A methionine on one helix of the target lies amid the surface studied here, with a leucine and a tyrosine beside it, charged residues around it and a proline-containing loop nearby. The target was a DNA-binding response regulator from Bacillaceae, possibly a single domain of it.

Target sequence: MGKRILVAEDEVRISHLLKMYLERETYTVELVADGELALKKALSESFDLIILDILMPGRDGFSVLEEVRKTKTTPVIMLSAKGESQDLKRGEELGANEYILKPFSPRDVVTKINALLS

Starting binder, a helical miniprotein of 83 residues: QRRRRRRRRLIAALNDEIFEMRDFFVDLLKKGQTAKANLKFKAFIDYNYDIIKDDDDDDDVKKLKKTLKEQEKLFKKAKKKYA

A model of the two together, with the target as the first chain:
């Protein structure tokens, strides 16, 4: 019954931390560190939620979100190091469900995920 | 100011979260999952230290550093006992 979450984040410290907290909540977590691989998996596999860093090698998170939204309504949480209002607005316009600034409380992220998947 | 308030709230939340995670790592060791425990504990500790690495002045930062050192000691002790 566990839900599947894709985490697209190239910083290993952050991705391992998120995987740890999410698996504690009984989620199944798949990590990718590359925007192109993130897009490929998001389109070819079924995930219940996607955590998507904006800055990644290959393809940035906004571009991944834009492509995913052409065919899917999967909940997406964007991770950003910058809290500029333009990035927040762009994420909303492209269809992100939540926007989280780095650094973050891992518990806070779990709470948002639980709410989106409840 | 907004950034400073947000950071203070973050550090306070991390301080609270440490006590929730305390038993989690020990339980992994008790189950014989030592490699998993090491990996998860390292990710947890590294993230918390990274957040506070450049700030030594705040009382909340000092509390977090102290709590992280205690967590490391407890984890090491648990590894000797269960692993």

Every structure and every effect on binding described here came from a prediction model, so each is a plausible estimate that was never measured. The binder began with its first two helices against the target. Each variant was made from, and compared with, the best design so far, called the parent.

Variant 1 was Arg6→Gln/Leu10→Phe, both in the binder's first helix. Arg6 had hydrogen-bonded to the backbone of target Leu101 and Pro103, while Leu10 rested against target Pro103, Phe104 and Ser105. The pair was expected to hurt badly, and the model could no longer place the binder reliably. Glutamine may have lacked the reach, or phenylalanine may have crowded the loop.

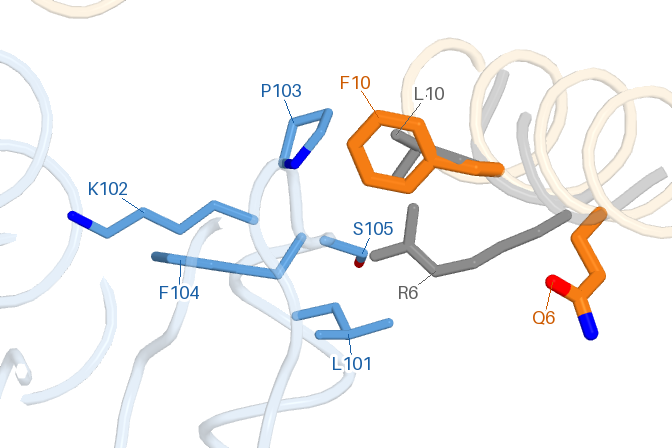
Arg6→Gln/Leu10→Phe near target Leu101, Pro103, Phe104 and Ser105, with old side chains gray, new ones orange and target residues blue. In every panel, a dashed line is a polar contact in that particular model; the discussion ignores those that don't recur across predictions.

Variant 2 carried Glu20→Asp/Lys81→Glu. Binder Glu20 had lain against target Arg107 in a salt bridge, and its backbone had hydrogen-bonded to target Arg24; Lys81, in the third helix, had no lasting contact. The score was essentially unchanged, and the parent stayed. Asp20 kept only the salt bridge, suggesting that a shorter acid could do this job.

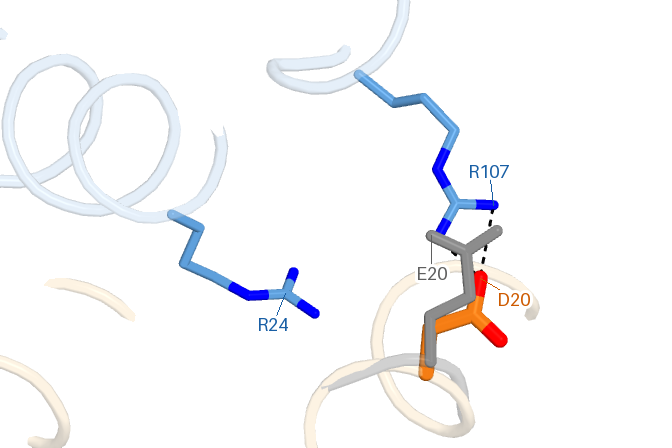
Glu20→Asp beside target Arg24 and Arg107.

Glu17→Leu/Met21→His/Phe44→Leu made up variant 3. Binder Glu17 had hydrogen-bonded to target Ser105 and leaned on Arg107. Binder Met21 had touched target Met20, Tyr21 and Arg24, and Phe44, in the second helix, also met that methionine. By the score this variant was far inferior, with no dependable binding arrangement. Losing a polar contact and disturbing the nonpolar cover of the methionine could both have contributed.

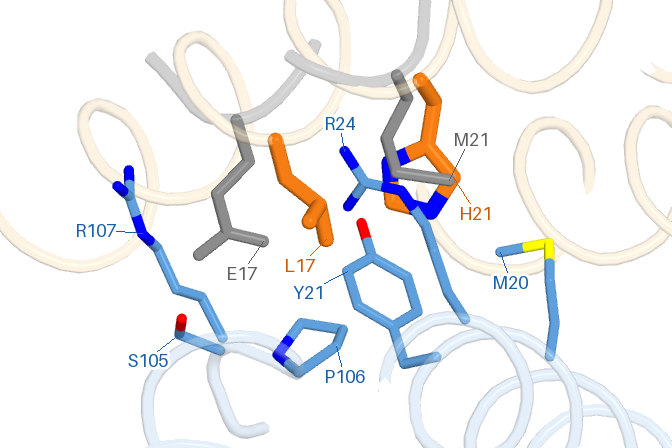
Glu17→Leu/Met21→His overlaid on the parent's pose, near target Met20, Tyr21, Arg24, Ser105 and Arg107.

Variant 4, Lys40→Val/Tyr47→Ser, altered the second helix. Lys40 had run along target Met20 and paired with Glu23; Tyr47 had contacted target Leu17 and Pro106 and hydrogen-bonded to the Phe104 backbone. These mutations were expected to hurt severely, and the complex became uncertain. Both replacements were much shorter and probably could not span the distance to the target.

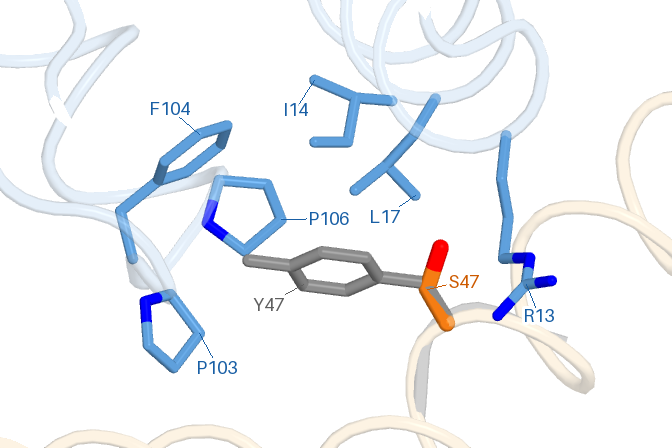
Tyr47→Ser overlaid on the parent's pose, near target Leu17, Phe104 and Pro106.

In variant 5, Leu10→Phe/Ala13→Val enlarged two first-helix residues, the leucine lying on the target's Pro103–Ser105 loop and the alanine just grazing Ser105. The result was far inferior by the score and had no trustworthy placement. Phe10 had now appeared in two poor variants with different partners, hinting at limited room against the loop.

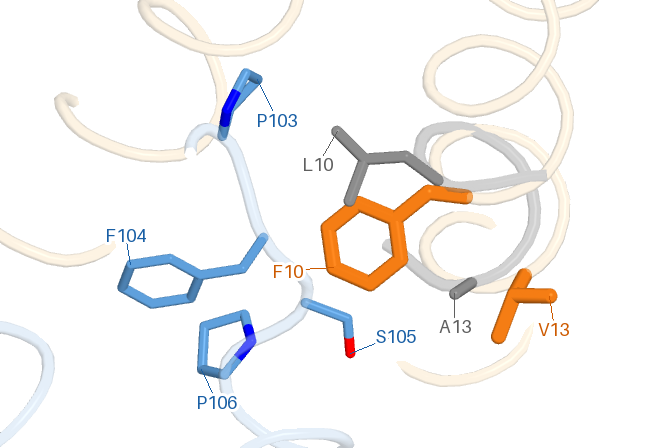
Leu10→Phe/Ala13→Val overlaid on the parent's pose, along target Pro103 to Pro106.

Variant 6 combined Glu20→Gly/Phe24→Met. The glutamate had been the partner of target Arg107, and binder Phe24 had covered target Met20 and Arg24. This was expected to hurt, plainly though less drastically. Met24 touched the same residues as the ring had, while Gly20 kept only the backbone hydrogen bond to target Arg24. The missing salt bridge was a likely cause, although glycine's poor helix propensity or the lost ring could also have mattered.

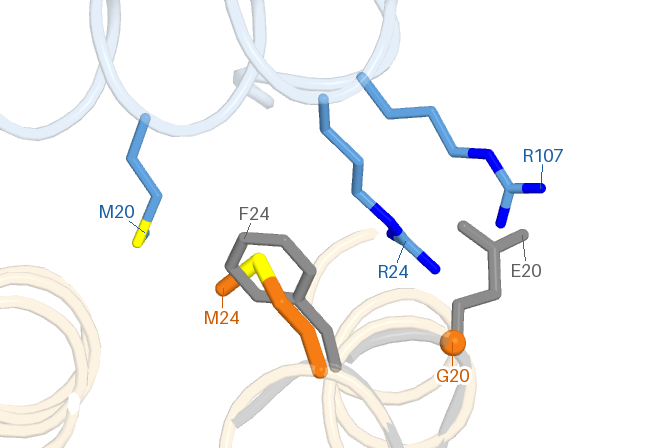
Glu20→Gly/Phe24→Met with target Met20, Arg24 and Arg107.

Leu10→Tyr/Phe44→Trp/Tyr47→Val, variant 7, changed the binder's contacts with the target's Pro103 loop, Met20 and Leu17–Pro106 patch, respectively. It scored as far inferior to the parent, and no convincing complex emerged. Larger rings at 10 and 44 may have been hard to accommodate, and valine at 47 could not supply the tyrosine's hydrogen bond.

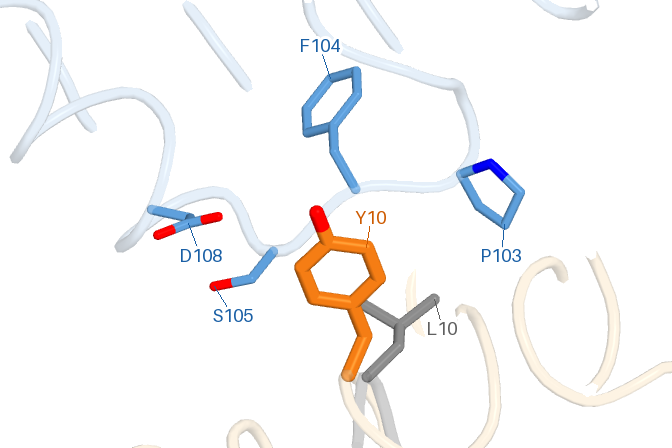
Leu10→Tyr overlaid on the parent's pose, near target Pro103, Phe104, Ser105 and Asp108.

Variant 8 was Leu14→Ile/Glu17→Ile. Binder Leu14 had only brushed target Pro106, whereas Glu17 had engaged Ser105 and Arg107. The mutations were expected to hurt greatly, leaving the binder's position unresolved. Isoleucine cannot hydrogen-bond through its side chain, and adding two beta-branched residues may also have strained the helix.

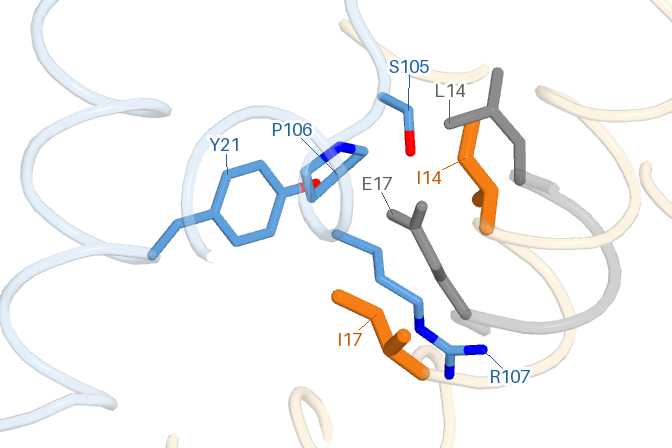
Leu14→Ile/Glu17→Ile beside target Tyr21, Ser105, Pro106 and Arg107.

Variant 9, Glu17→Ala/Phe24→Leu, trimmed the binder's partner for target Ser105 and its ring over target Met20 and Arg24. The score put it far below the parent, without a reliable docking. Alanine is small and favors helices, so crowding or branching at 17 could not explain this case. The absent carboxylate seemed a likelier cause, though Leu24 might have shared the blame.

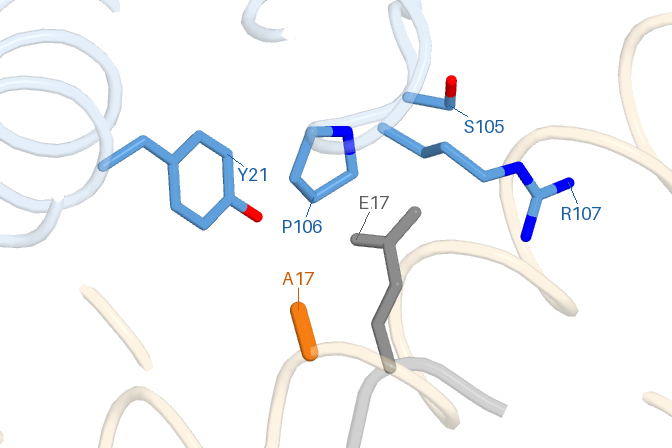
Glu17→Ala near target Tyr21, Ser105, Pro106 and Arg107.

Arg6→Lys/Glu17→Val formed variant 10, replacing the binder residues that hydrogen-bonded to the target's Leu101 and Pro103 backbone and to Ser105. It was expected to hurt substantially, and the model settled on no clear arrangement. Lysine preserved the charge at 6, so suspicion fell again on the loss of Glu17, without excluding a role for arginine's broader hydrogen-bonding group.

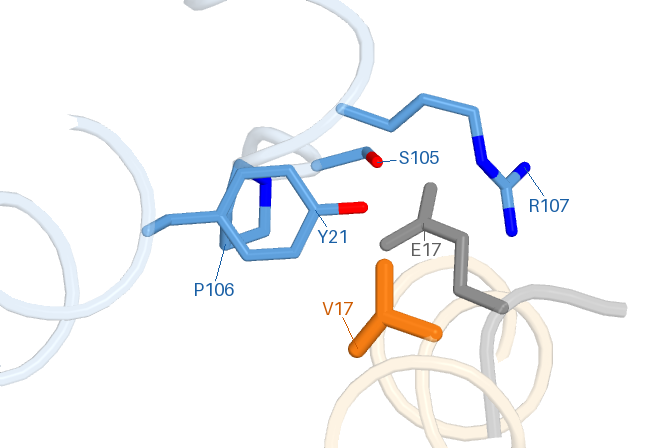
Glu17→Val near target Tyr21, Ser105, Pro106 and Arg107.

Variant 11 introduced Glu17→Leu/Phe44→His/Tyr47→His. The glutamate had faced target Ser105 and Arg107, and the two rings had covered target Met20, Leu17 and Pro106. This combination was far inferior by the score, its placement doubtful. Histidines probably made smaller, more polar covers for that nonpolar surface, but the simultaneous loss of Glu17 obscured their effect.

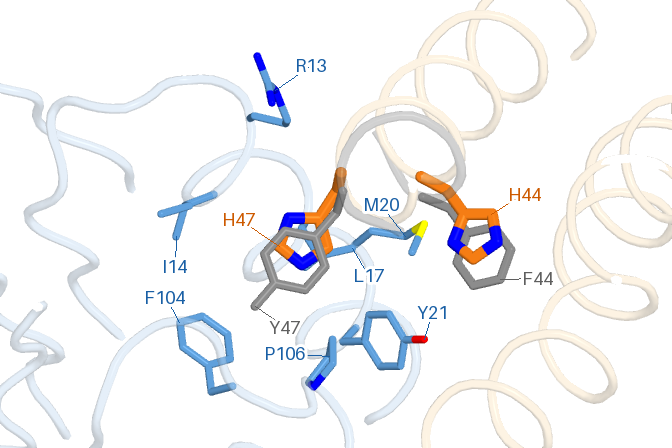
Phe44→His/Tyr47→His overlaid on the parent's pose, near target Leu17, Met20, Phe104 and Pro106.

In variant 12, Phe44→Gln/Tyr47→Phe removed the binder's ring beside target Met20 and the hydroxyl directed at the target's Phe104 backbone. A large loss in predicted binding followed, with no credible complex. Keeping a ring at 47 was not enough in this pairing; either the hydroxyl mattered, or polar glutamine suited the methionine poorly, or both.

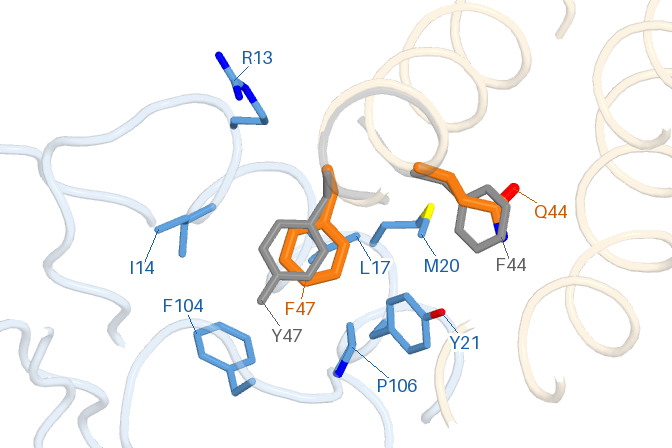
Phe44→Gln/Tyr47→Phe overlaid on the parent's pose, near target Leu17, Met20, Phe104 and Pro106.

Variant 13 was Lys40→Tyr/Asp50→Ser, both in the second helix. Lys40 had touched target Met20 and formed a salt bridge with Glu23, and Asp50 had formed one with target Arg13. The pair was expected to help greatly and became the new parent. Tyr40 lay on target Met20 and hydrogen-bonded to Glu23, while Ser50 hydrogen-bonded to Arg13. Binder Leu39 also gained contact with target His16, and Tyr47 with Arg13. The rigid ring may have covered the methionine better, and the smaller serine may have let the helix settle closer, but neither was tried alone.

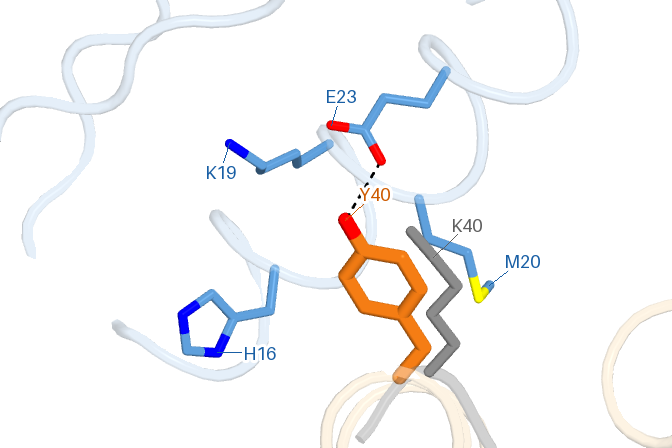
Lys40→Tyr among target His16, Lys19, Met20 and Glu23.

Variant 14 added Ile18→Val/Phe24→Tyr/Leu39→Ile to that parent. Binder Ile18 had made no persistent contact, Phe24 had covered target Met20 and Arg24, and Leu39 had met target His16. The variant was clearly superior by the score, and all three mutations were carried forward. Tyr24 and Ile39 kept their predecessors' partners, Val18 stayed out of contact, and binder Lys36 gained a salt bridge with target Glu23. That bridge may have helped, but the contacts did not reveal which mutation was responsible.

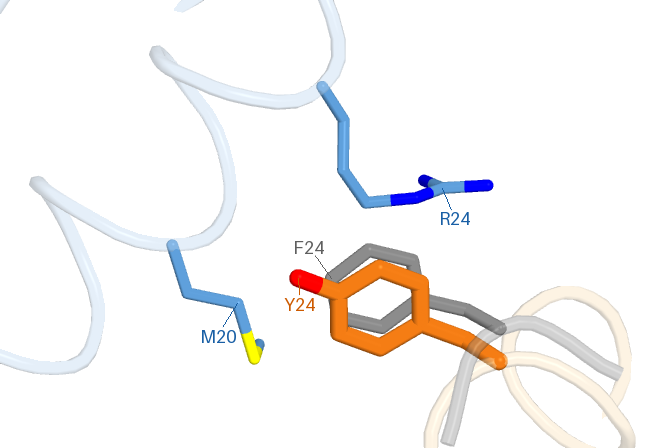
Phe24→Tyr against target Met20 and Arg24.

Arg6→Tyr/Ala12→Lys/Lys31→Asn, all in the first helix, made up variant 15. In this parent Arg6 leaned on target Leu101 and hydrogen-bonded to the Pro103 backbone; the other two had no regular partners. The mutations were expected to make little difference and were not kept. Tyr6 hydrogen-bonded to the backbone of both target residues, suggesting that a long hydrogen-bond donor could serve without a positive charge.

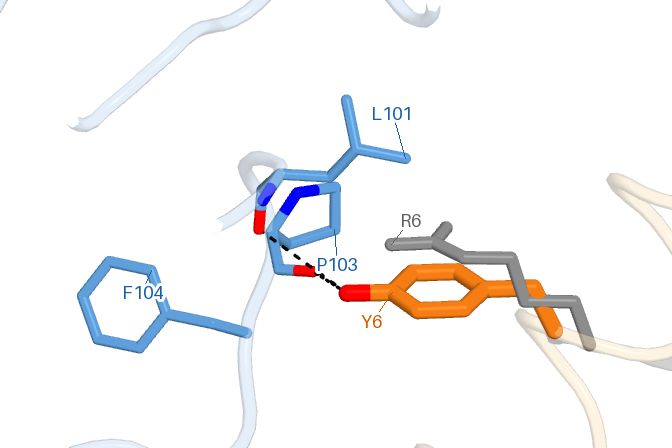
Arg6→Tyr beside target Leu101, Pro103 and Phe104.

Variant 16 was Arg6→Tyr/Met21→Ile/Glu70→Lys. Binder Arg6 had met target Leu101 and Pro103, Met21 had touched target Met20, Tyr21 and Arg24, and Glu70 had no steady contact from the third helix. By the score it was level with the parent, which was retained. Tyr6 made the same backbone bonds as before and Ile21 kept the methionine's partners, although binder Phe44 lost touch with target Leu17. Position 21 apparently accepted another nonpolar side chain of similar size.

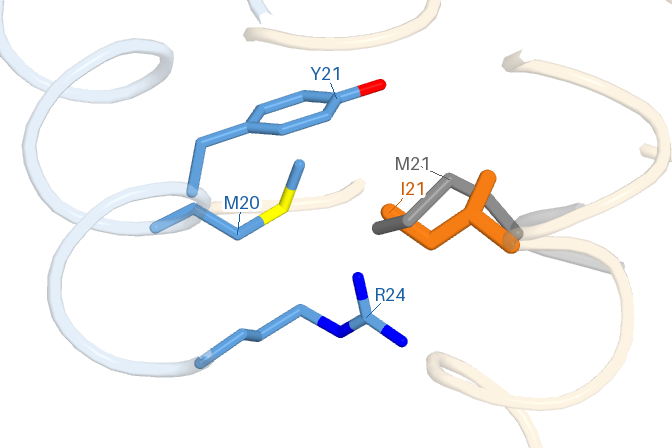
Met21→Ile against target Met20, Tyr21 and Arg24.

Variant 17 carried Ala13→Tyr/Glu17→Trp. Binder Ala13 had skimmed target Ser105 and Arg107, while Glu17 in this parent hydrogen-bonded to target Tyr21, Ser105 and the Arg107 backbone. The mutations were expected to hurt heavily and were dropped. Tyr13 rested on target Ser105, and Trp17 reached target Leu17, Met20, Tyr21 and Pro106, but the hydrogen bonds were gone. Binder Met21, Phe44 and Tyr47 also lost contact with target Tyr21, Leu17 and Pro106, respectively. The added bulk seemed to displace existing packing as well as remove a polar anchor.

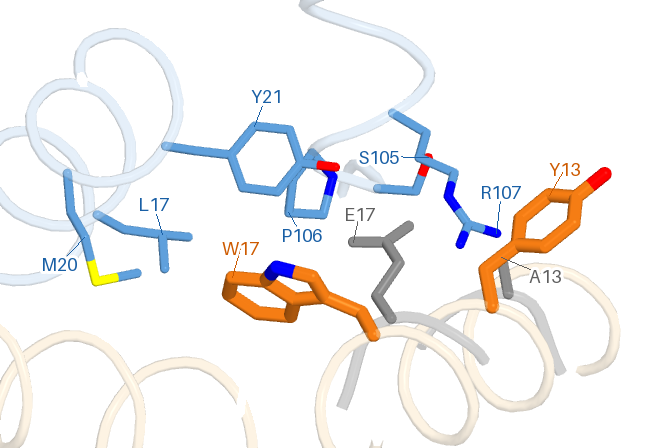
Ala13→Tyr/Glu17→Trp among target Leu17, Met20, Tyr21, Ser105, Pro106 and Arg107.

The best design overall was variant 14, which differed from the start by Ile18→Val/Phe24→Tyr/Leu39→Ile/Lys40→Tyr/Asp50→Ser. It was far superior to the starting binder by the score, and its interface was predicted with confidence.

Final sequence: QRRRRRRRRLIAALNDEVFEMRDYFVDLLKKGQTAKANIYFKAFIDYNYSIIKDDDDDDDVKKLKKTLKEQEKLFKKAKKKYA

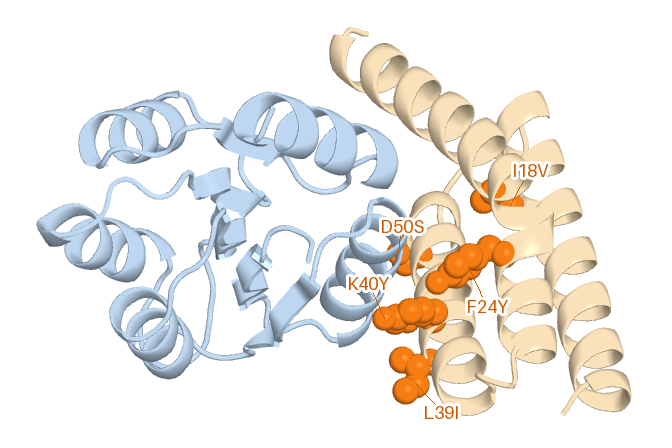
The final complex, with the target pale blue, the binder pale orange and side chains that differ from the start as orange spheres.

The predictions favored a nonpolar and aromatic cover over target Met20, supplied by binder Met21, Tyr24, Phe25, Tyr40 and Phe44, with isoleucine tolerated at 21. They also favored binder Glu17 for hydrogen bonds around target Ser105, Tyr47 to cover the Leu17–Pro106 patch and bond to the Phe104 backbone, and Leu10 against the Pro103 loop. Every variant that replaced binder Leu10, Glu17, Phe44 or Tyr47 fared far worse, though always alongside other mutations.

At the edges, the model favored an acid at binder position 20 for target Arg107 and accepted arginine or tyrosine at 6 for the backbone near target Leu101. The largest predicted gain came from Tyr40 and Ser50 together, which exchanged salt bridges to target Glu23 and Arg13 for hydrogen bonds. The changes to avoid, on these predictions, were nonpolar residues at binder position 17, aromatic rings at 10, glycine at 20, extra bulk at 13, and any loss of Phe44 or Tyr47.